Mutating a minibinder against an MmcQ/YjbR family protein

The target was an MmcQ/YjbR family DNA-binding protein from Paenibacillaceae.

Target sequence: MSNDELKSELGLAMLRSAREIYSKLPSIEEKIDGFGHSVVKVGGKTFIMIGEGEEGNSPGMSIKADKETQQMLIARGDYSRTPYIGQHGWVSIHADRIQDWNELGELIVEAYLRQAPKKLRQSYLDSVKDR

Starting binder sequence: MTVEEVVELVRRAQEKETDEVGKETAKEAVEIVKKPVKEWPEEFEKLIEKYEKKIDIPVAGALLFIKEKAKKLLQ

Modelled complex:
């Protein structure tokens, strides 16, 4: 773990792609945490974080899932259990392993809904149905 | 990681943190690393417990990471 913000071309491209998805979600806040991660929050709770990773490794994204989804994603082999917080359903994927941004986009929205306060979650779901 | 690297990691985290609860926990973490290394595992455990209901899960993960590194430094 380091304090360095995203610098790599691959990491910045991953952040831009993720931002296209989550910037459309209401009431989100994007911050840099004390360890240099780009974190995206709703109601004070982080639902994704993006960082350079350890030296020699690809930058990556960590996403809040539920335990059933976590187990399924890890079993596929493209996701891994996030260190120290995986017991809370977090999964991680390296940027060079991302092959399906549609699926990842769905996971991002599900993470948002999982962390969002109940009222905000319901308001969002109602707005999507009206379209 | 060396003792000096852990101290610097914590100090930089305080400088970069913008979240209110994150700032409070980083400030206390800086005070912990001024103490002898032998005290760090217990002090970080107390810090995690103090903020248990307020702390965002990734922040708790970062504190657990530091506590585990402190334990290895004492081995």
């Amino acid at each position: 773990m380091s304090n360095d913000e995203l610098k790599s071309e691959l990491g910045l491209a991953m952040l831009r792609s993720a931002r296209e998805i989550y910037s459309k979600l209401p009431s989100i806040e994007e911050k840099i945490d004390g360890f240099g991660h780009s974190v995206v929050k709703v109601g004070g709770k982080t639902f994704i974080m993006i960082g350079e990773g350890e030296e020699g490794n690809s930058p990556g994204m960590s996403i809040k899932a539920d335990k059933e989804t976590q187990q399924m994603l890890i079993a596929r082999g493209d996701y891994s259990r996030t260190p120290y917080i995986g017991q809370h359903g977090w999964v991680s994927i390296h940027a060079d392993r991302i092959q399906d941004w549609n699926e990842l986009g769905e996971l991002i929205v599900e993470a948002y809904l999982r962390q969002a306060p109940k009222k905000l979650r319901q308001s969002y779901l109602d707005s999507v149905k009206d379209r | 990681m060396t003792v000096e690297e852990v101290v610097e990691l914590v100090r930089r985290a305080q400088e970069k943190e913008t979240d209110e609860v994150g700032k409070e926990t980083a400030k206390e973490a800086v005070e912990i690393v001024k103490k002898p290394v032998k005290e760090w595992p217990e002090e970080f455990e107390k810090l995690i417990e103090k903020y248990e209901k307020k702390i965002d899960i990734p922040v708790a993960g970062a504190l657990l990471f530091i506590k585990e590194k402190a334990k290895k430094l004492l081995q």

All structures and effects on binding were computed with a model rather than measured.

Round 1. The triple mutation L9D/E17S/P58V lowered predicted affinity relative to the starting design, which remained the parent. In that design, L9 in helix 1 lay against target F35, loop residue E17 hydrogen-bonded to the backbone of target G34, and P58 in helix 4 nestled among target T46, M49 and W90. The variant could not be placed reliably on the target. A charge facing an aromatic ring was a plausible liability, but any of the three mutations could have contributed.

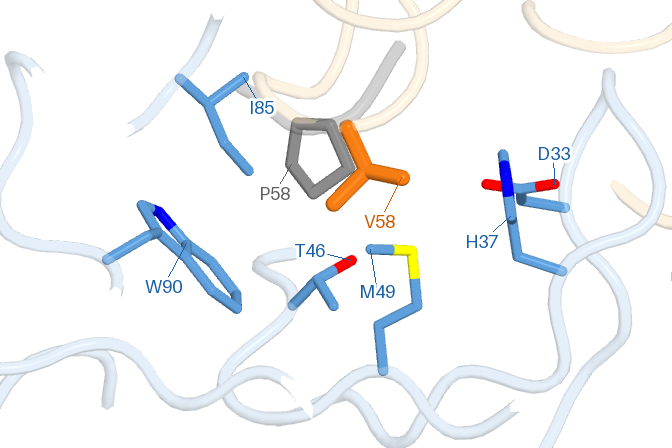
P58V near target T46, M49 and W90, with the old side chain in gray, the new one in orange and target residues in blue. In every panel, a dashed line is a polar contact in that particular model; the discussion ignores those that don't recur across predictions.

Round 2. With E8K/A13E/A62I, predicted binding was about the same, and the parent was kept. In helix 1, K8 made no lasting contact, while E13 replaced alanine's packing against target G34 and F35 with a hydrogen bond to the G34 backbone. In helix 4, I62 still met target F35 but no longer target M1. The binder shifted, bringing its K16 against target I32 and D33, so gains and losses may have offset each other.

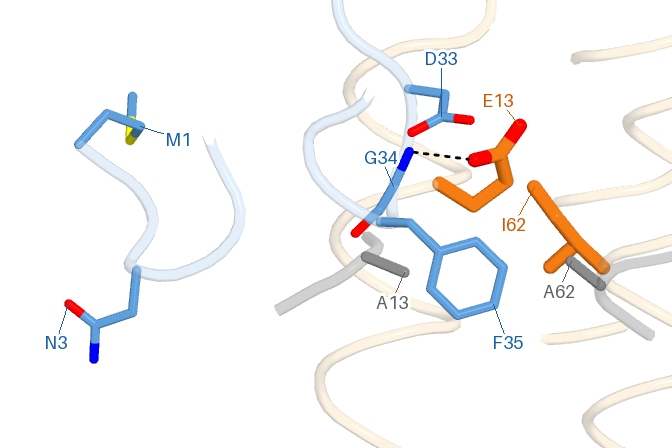
A13E and A62I with target M1, D33, G34 and F35.

Round 3. G61Y, in helix 4, left predicted affinity essentially unchanged and was not adopted. Glycine had only grazed target Y84 and I85, whereas the tyrosine ring spread across target M49, T82, P83, Y84 and I85. Binder P58 also reached target V39. The model had room for a large side chain here, but the contacts did not explain why filling it brought no benefit.

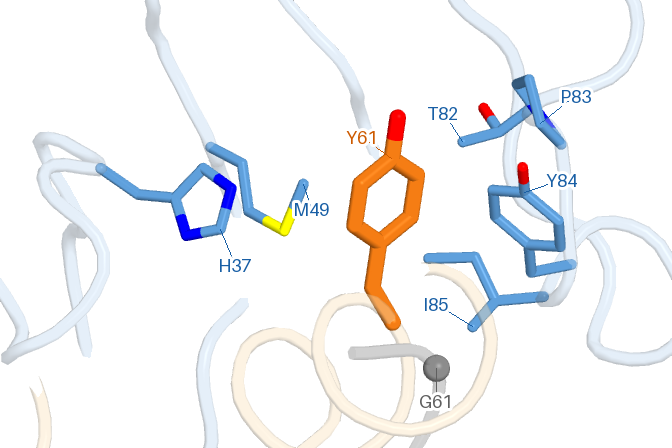
G61Y beside target M49, T82, P83, Y84 and I85.

Round 4. A13M/K16H/D56T was strongly disfavored by the calculation, and no dependable bound structure emerged. In the parent, A13 touched target G34 and F35, and K16 hydrogen-bonded to the backbone of target N3. Loop residue D56 formed a salt bridge with target K41 and hydrogen bonds with the side chain and backbone of target T46. Threonine lacks the charge for that bridge, making D56T a suspect, although this round could not separate the mutations.

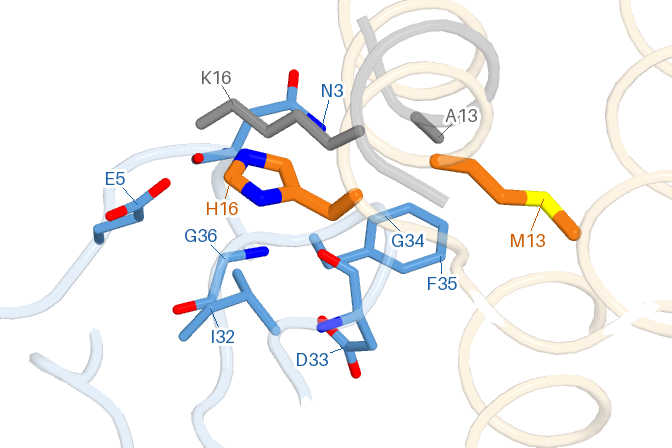
K16H and A13M near target N3, G34 and F35, with the variant laid onto the parent's pose.

Round 5. K16H alone made no appreciable difference to predicted binding, so the parent stayed. This helix 1 position kept its contact with target G34 but gave up both packing and hydrogen bonding with target N3. Those interactions therefore seemed dispensable, and the loss in round 4 more likely came from A13M, D56T or the combination.

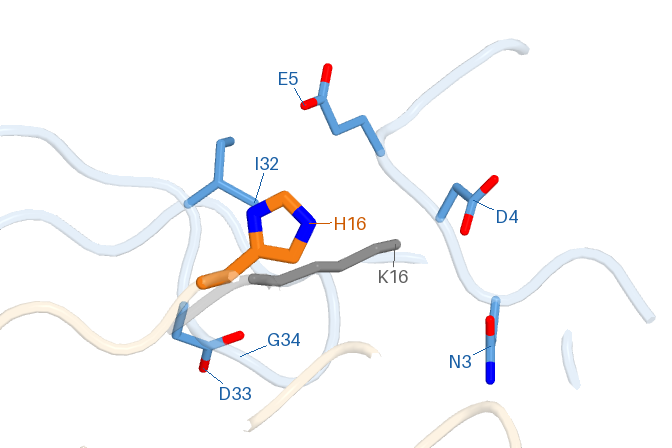
K16H with target N3, D33 and G34.

Round 6. A60L, in helix 4, produced a large predicted gain and became the new parent. Alanine had made no consistent contact, while the longer leucine reached target H88. Nearby, binder P58 gained packing against target H37 and V39, and binder V59 against target F35. Binder K16 left target G34, and the salt bridge from binder D19 to target K41 disappeared. Better nonpolar packing along helix 4 apparently outweighed those losses.

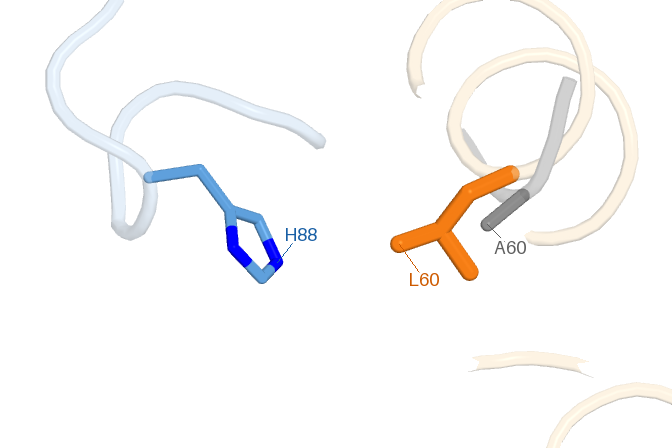
A60L next to target H88.

Round 7. When G61Y was tried again, now alongside L60, predicted affinity rose, and the mutation was carried forward. Tyrosine rested against target Y84 and I85, which glycine had scarcely reached. Its contacts were less extensive than in round 3, so their extent did not explain the gain. Perhaps L60 seated the helix in a way that made the ring useful. The value of a mutation can depend on the sequence around it.

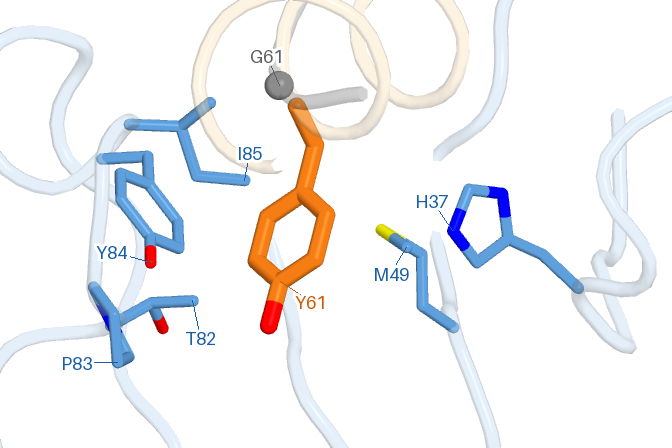
G61Y with target P83, Y84 and I85.

Round 8. The calculation was indifferent to I57W, in helix 4, and the parent was retained. Tryptophan preserved isoleucine's contacts with target I85, H88 and W90 and added target K64, but binder L60 lost its contact with target H88. The larger side chain may simply have traded its neighbor's packing for its own.

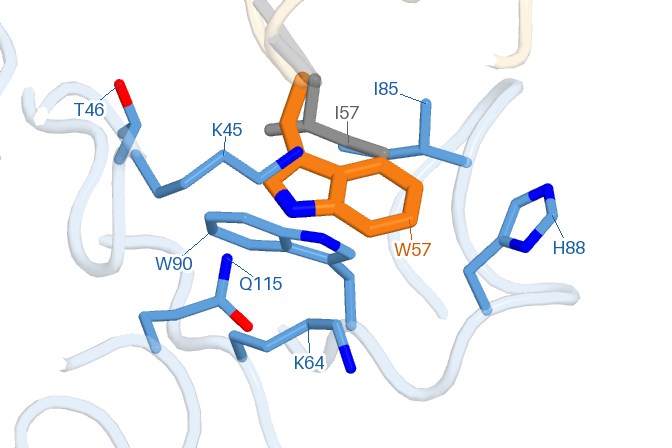
I57W among target K64, I85, H88 and W90.

Round 9. Predicted binding held steady with E68F, farther along helix 4, and the mutation was set aside. Both glutamate and phenylalanine leaned on target Y84. An aromatic ring can pair well with tyrosine, but here it found no new partner and seemed to offer no advantage over the acidic side chain.

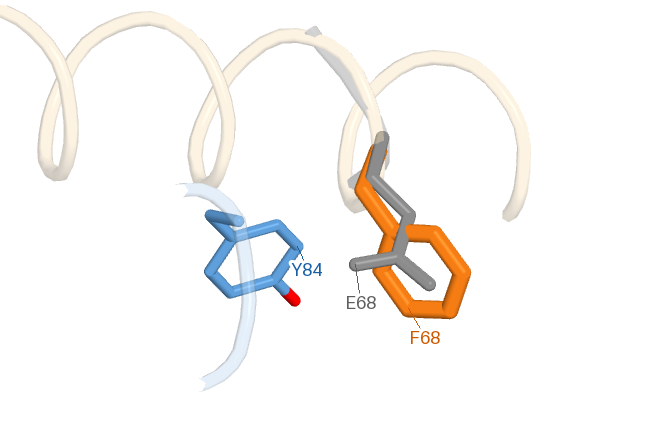
E68F beside target Y84.

Round 10. I57V caused a large predicted loss. Valine, only one carbon smaller, still touched target I85 and W90 but fell short of target H88, and binder L60 lost that histidine too. In round 8, tryptophan had kept H88 covered when L60 moved away. The comparison suggested that this target histidine needed packing from at least one of the two binder positions.

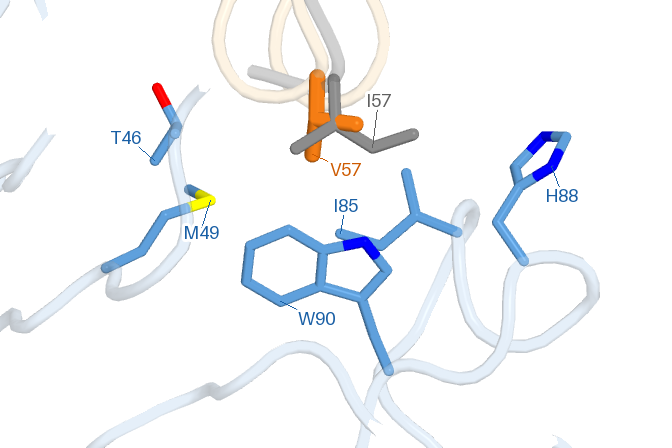
I57V with target I85, H88 and W90.

Round 11. Predicted binding was weaker with A62V, in helix 4. Valine contacted target F35 just as alanine had, but binder P58 lost its contact with target H37. An unfavorable approach between binder E17 and target D33, both acidic, also vanished without rescuing the variant. Valine's branching close to the backbone may have disturbed the helix's fit while reaching nothing new.

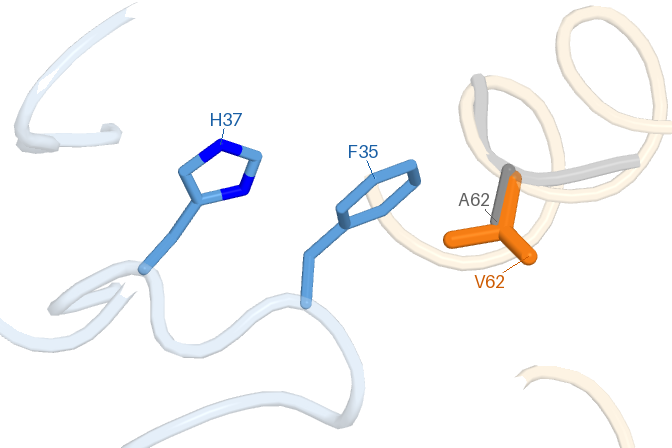
A62V near target F35 and H37.

Round 12. R12N, in helix 1, was neither favored nor disfavored, and the parent stood. Arginine had hydrogen-bonded to the target backbone at D33 and G34, whereas the shorter asparagine only brushed G34. Those bonds apparently added little, as can happen when water competes for the same polar groups.

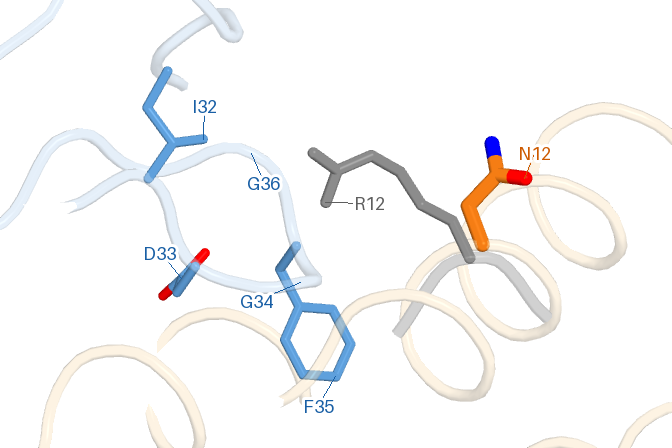
R12N near target D33, G34 and F35.

Round 13. Y61W gave about the same predicted affinity as the parent, so tyrosine stayed. The larger ring kept target Y84 and I85 and extended to target F35 and H37. Binder F65 and I66 also gained contact with target F35, while binder E17 lost its packing and hydrogen bond with target G34. Either aromatic residue seemed to suit position 61.

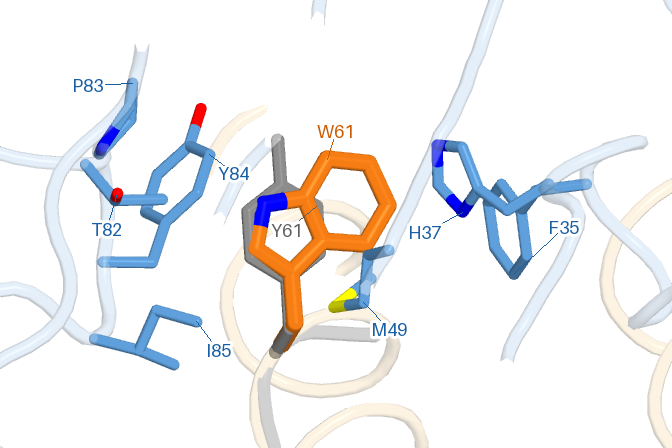
Y61W among target F35, H37, Y84 and I85.

Round 14. Predicted affinity fell sharply with D56K/I57W/I66V, and the binder adopted a different pose. K56 left target K41, K45 and T46 for target E52, G53 and E54, while W57 moved to a patch including target M61, S62 and I93. Position 66 in helix 4 remained marginal, skimming target Y84 instead of F35. Since I57W alone had been tolerated, reversing the charge beside the target's lysines was the likeliest cause, though it was not tested separately.

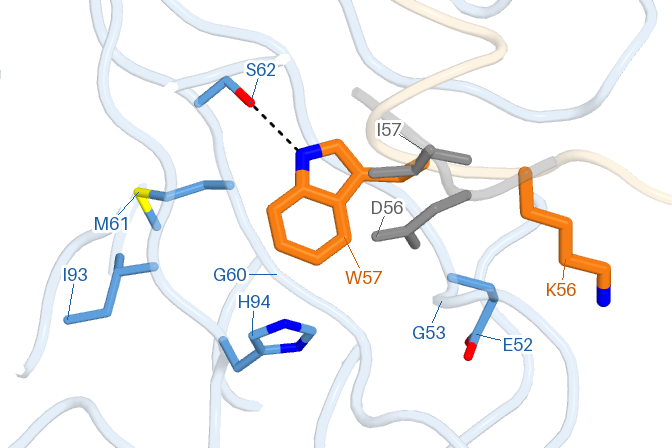
I57W and D56K near target E52, G53, S62 and I93, with the parent binder laid onto the new pose.

Round 15. A62G was disfavored by the calculation. Without alanine's methyl group, the position hardly reached target F35. Binder V59 also lost that ring and binder P58 lost target H37, although binder I66 gained contact with F35. Thinner packing at position 62 and glycine's tendency to loosen helices could both have contributed.

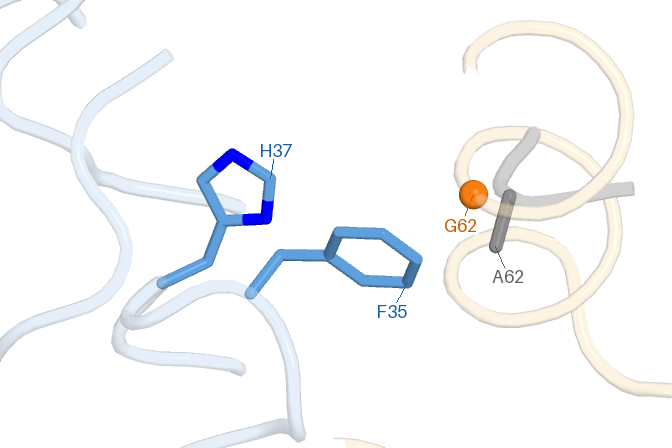
A62G with target F35 and H37.

Round 16. V6I/A62I/E68D brought a predicted gain, and all three mutations entered the parent. I6, in helix 1, stayed off the interface like the valine before it. I62 reached target G34 as well as F35, and D68 added a hydrogen bond to its packing with target Y84. Binder K16 gained target I32 and D33, and binder I57 gained target T46, while binder E17 lost its hydrogen bond to target G34. Isoleucine's reach beyond that of valine and aspartate's new bond were both plausible contributors, but no mutation could be credited alone.

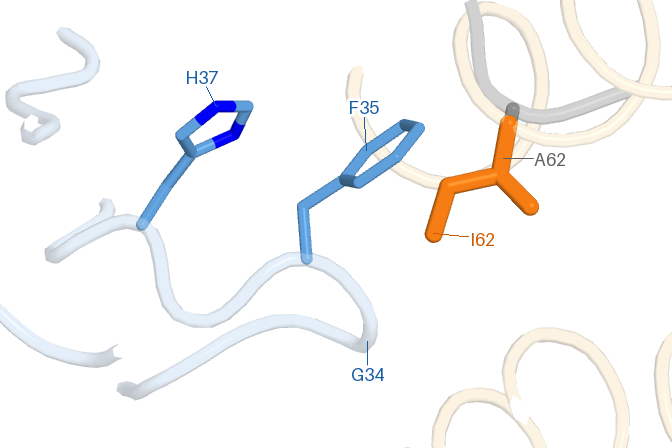
A62I beside target G34, F35 and H37.

Round 17. With I62F, predicted affinity dropped. Phenylalanine kept target F35 but not G34, and the contacts of binder K16 with target I32 and binder I57 with target T46 disappeared. Together with the glycine and valine results, this suggested that shape mattered more than sheer size at position 62.

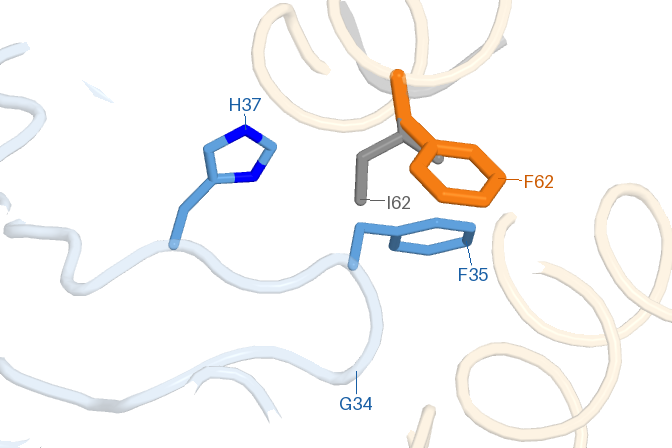
I62F near target G34, F35 and H37.

Round 18. E8K/I57Y/F65P made predicted binding much weaker. Position 8 again had no stable partner. Y57 kept target I85, H88 and W90 but exchanged target T46 for K64, and P65 kept target Y84 but lost F35. The binder shifted, and its L60 left target H88. Proline lacks the backbone hydrogen bond donor that a helix relies on, so F65P may have distorted helix 4, although its effect was not isolated.

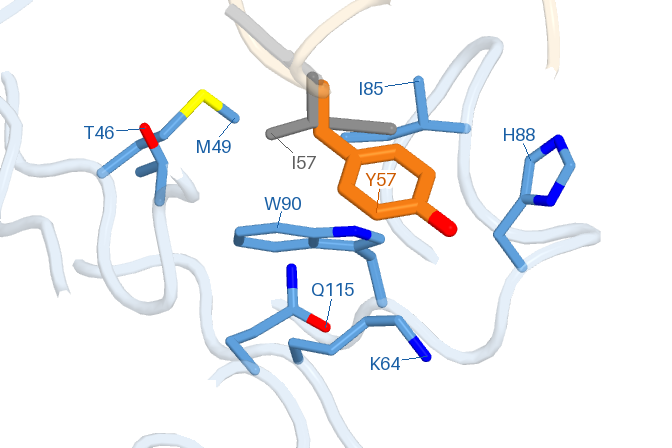
I57Y among target T46, K64, H88 and W90.

Round 19. The loop mutation T18Y led to a predicted loss. Threonine had sat against target K31, whereas tyrosine made only glancing contact with target G34. Binder K16 left target I32 and formed a salt bridge with target E5, and binder E17 formed another with target K31. These charge pairs apparently did not make up for the lost packing.

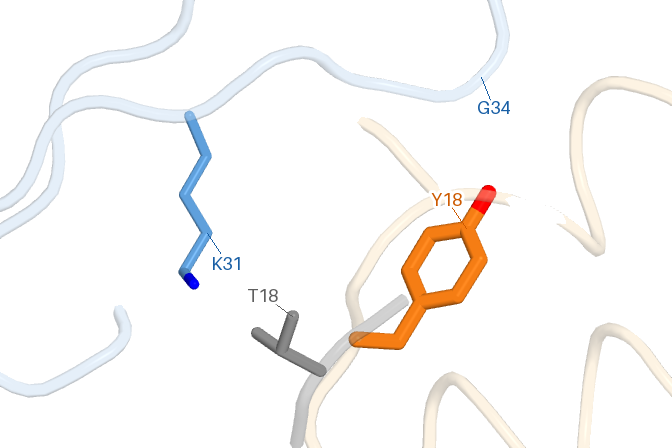
T18Y with target K31 and G34.

The best design overall was the parent established in round 16. It carried V6I/A60L/G61Y/A62I/E68D, its interface was modelled with confidence, and its predicted binding was far stronger than that of the starting design.

Final binder sequence: MTVEEIVELVRRAQEKETDEVGKETAKEAVEIVKKPVKEWPEEFEKLIEKYEKKIDIPVLYILLFIKDKAKKLLQ

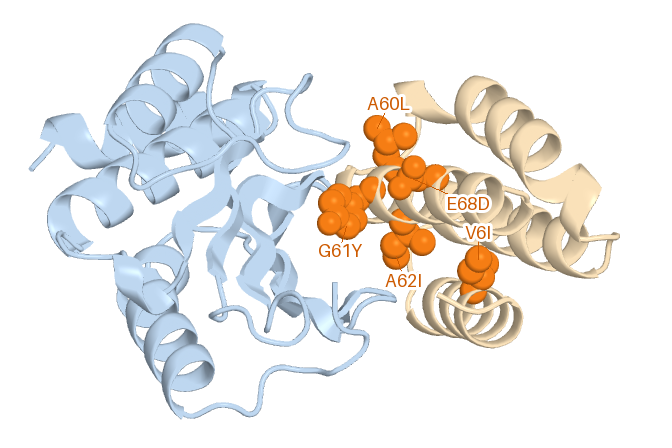
The whole final complex, with the target in pale blue, the binder in pale orange and the side chains that differ from the start as orange spheres.

Against this target, the predictions favored a largely nonpolar face on helix 4, covering target F35, M49, Y84, I85, H88 and W90. Binder position 57 needed enough reach to meet target H88, as isoleucine or tryptophan had, and leucine at 60 against the same histidine gave the clearest single gain. With that leucine present, tyrosine or tryptophan suited position 61 against target Y84 and I85. Binder P58, L64 and F65 completed the face. Isoleucine at 62, against target G34 and F35, and aspartate at 68, bonded to target Y84, were favored as part of a combination.

Beside this face, the predictions favored keeping aspartate at binder position 56, paired with target K41 and T46, although that evidence came from combined mutations. Threonine was preferred to tyrosine at binder position 18, while positions 12 and 16 tolerated the single substitutions tried. The changes to avoid, according to the calculation, were valine at 57 and glycine, valine or phenylalanine at 62, and probably also loss of the negative charge at 56 or a proline at 65.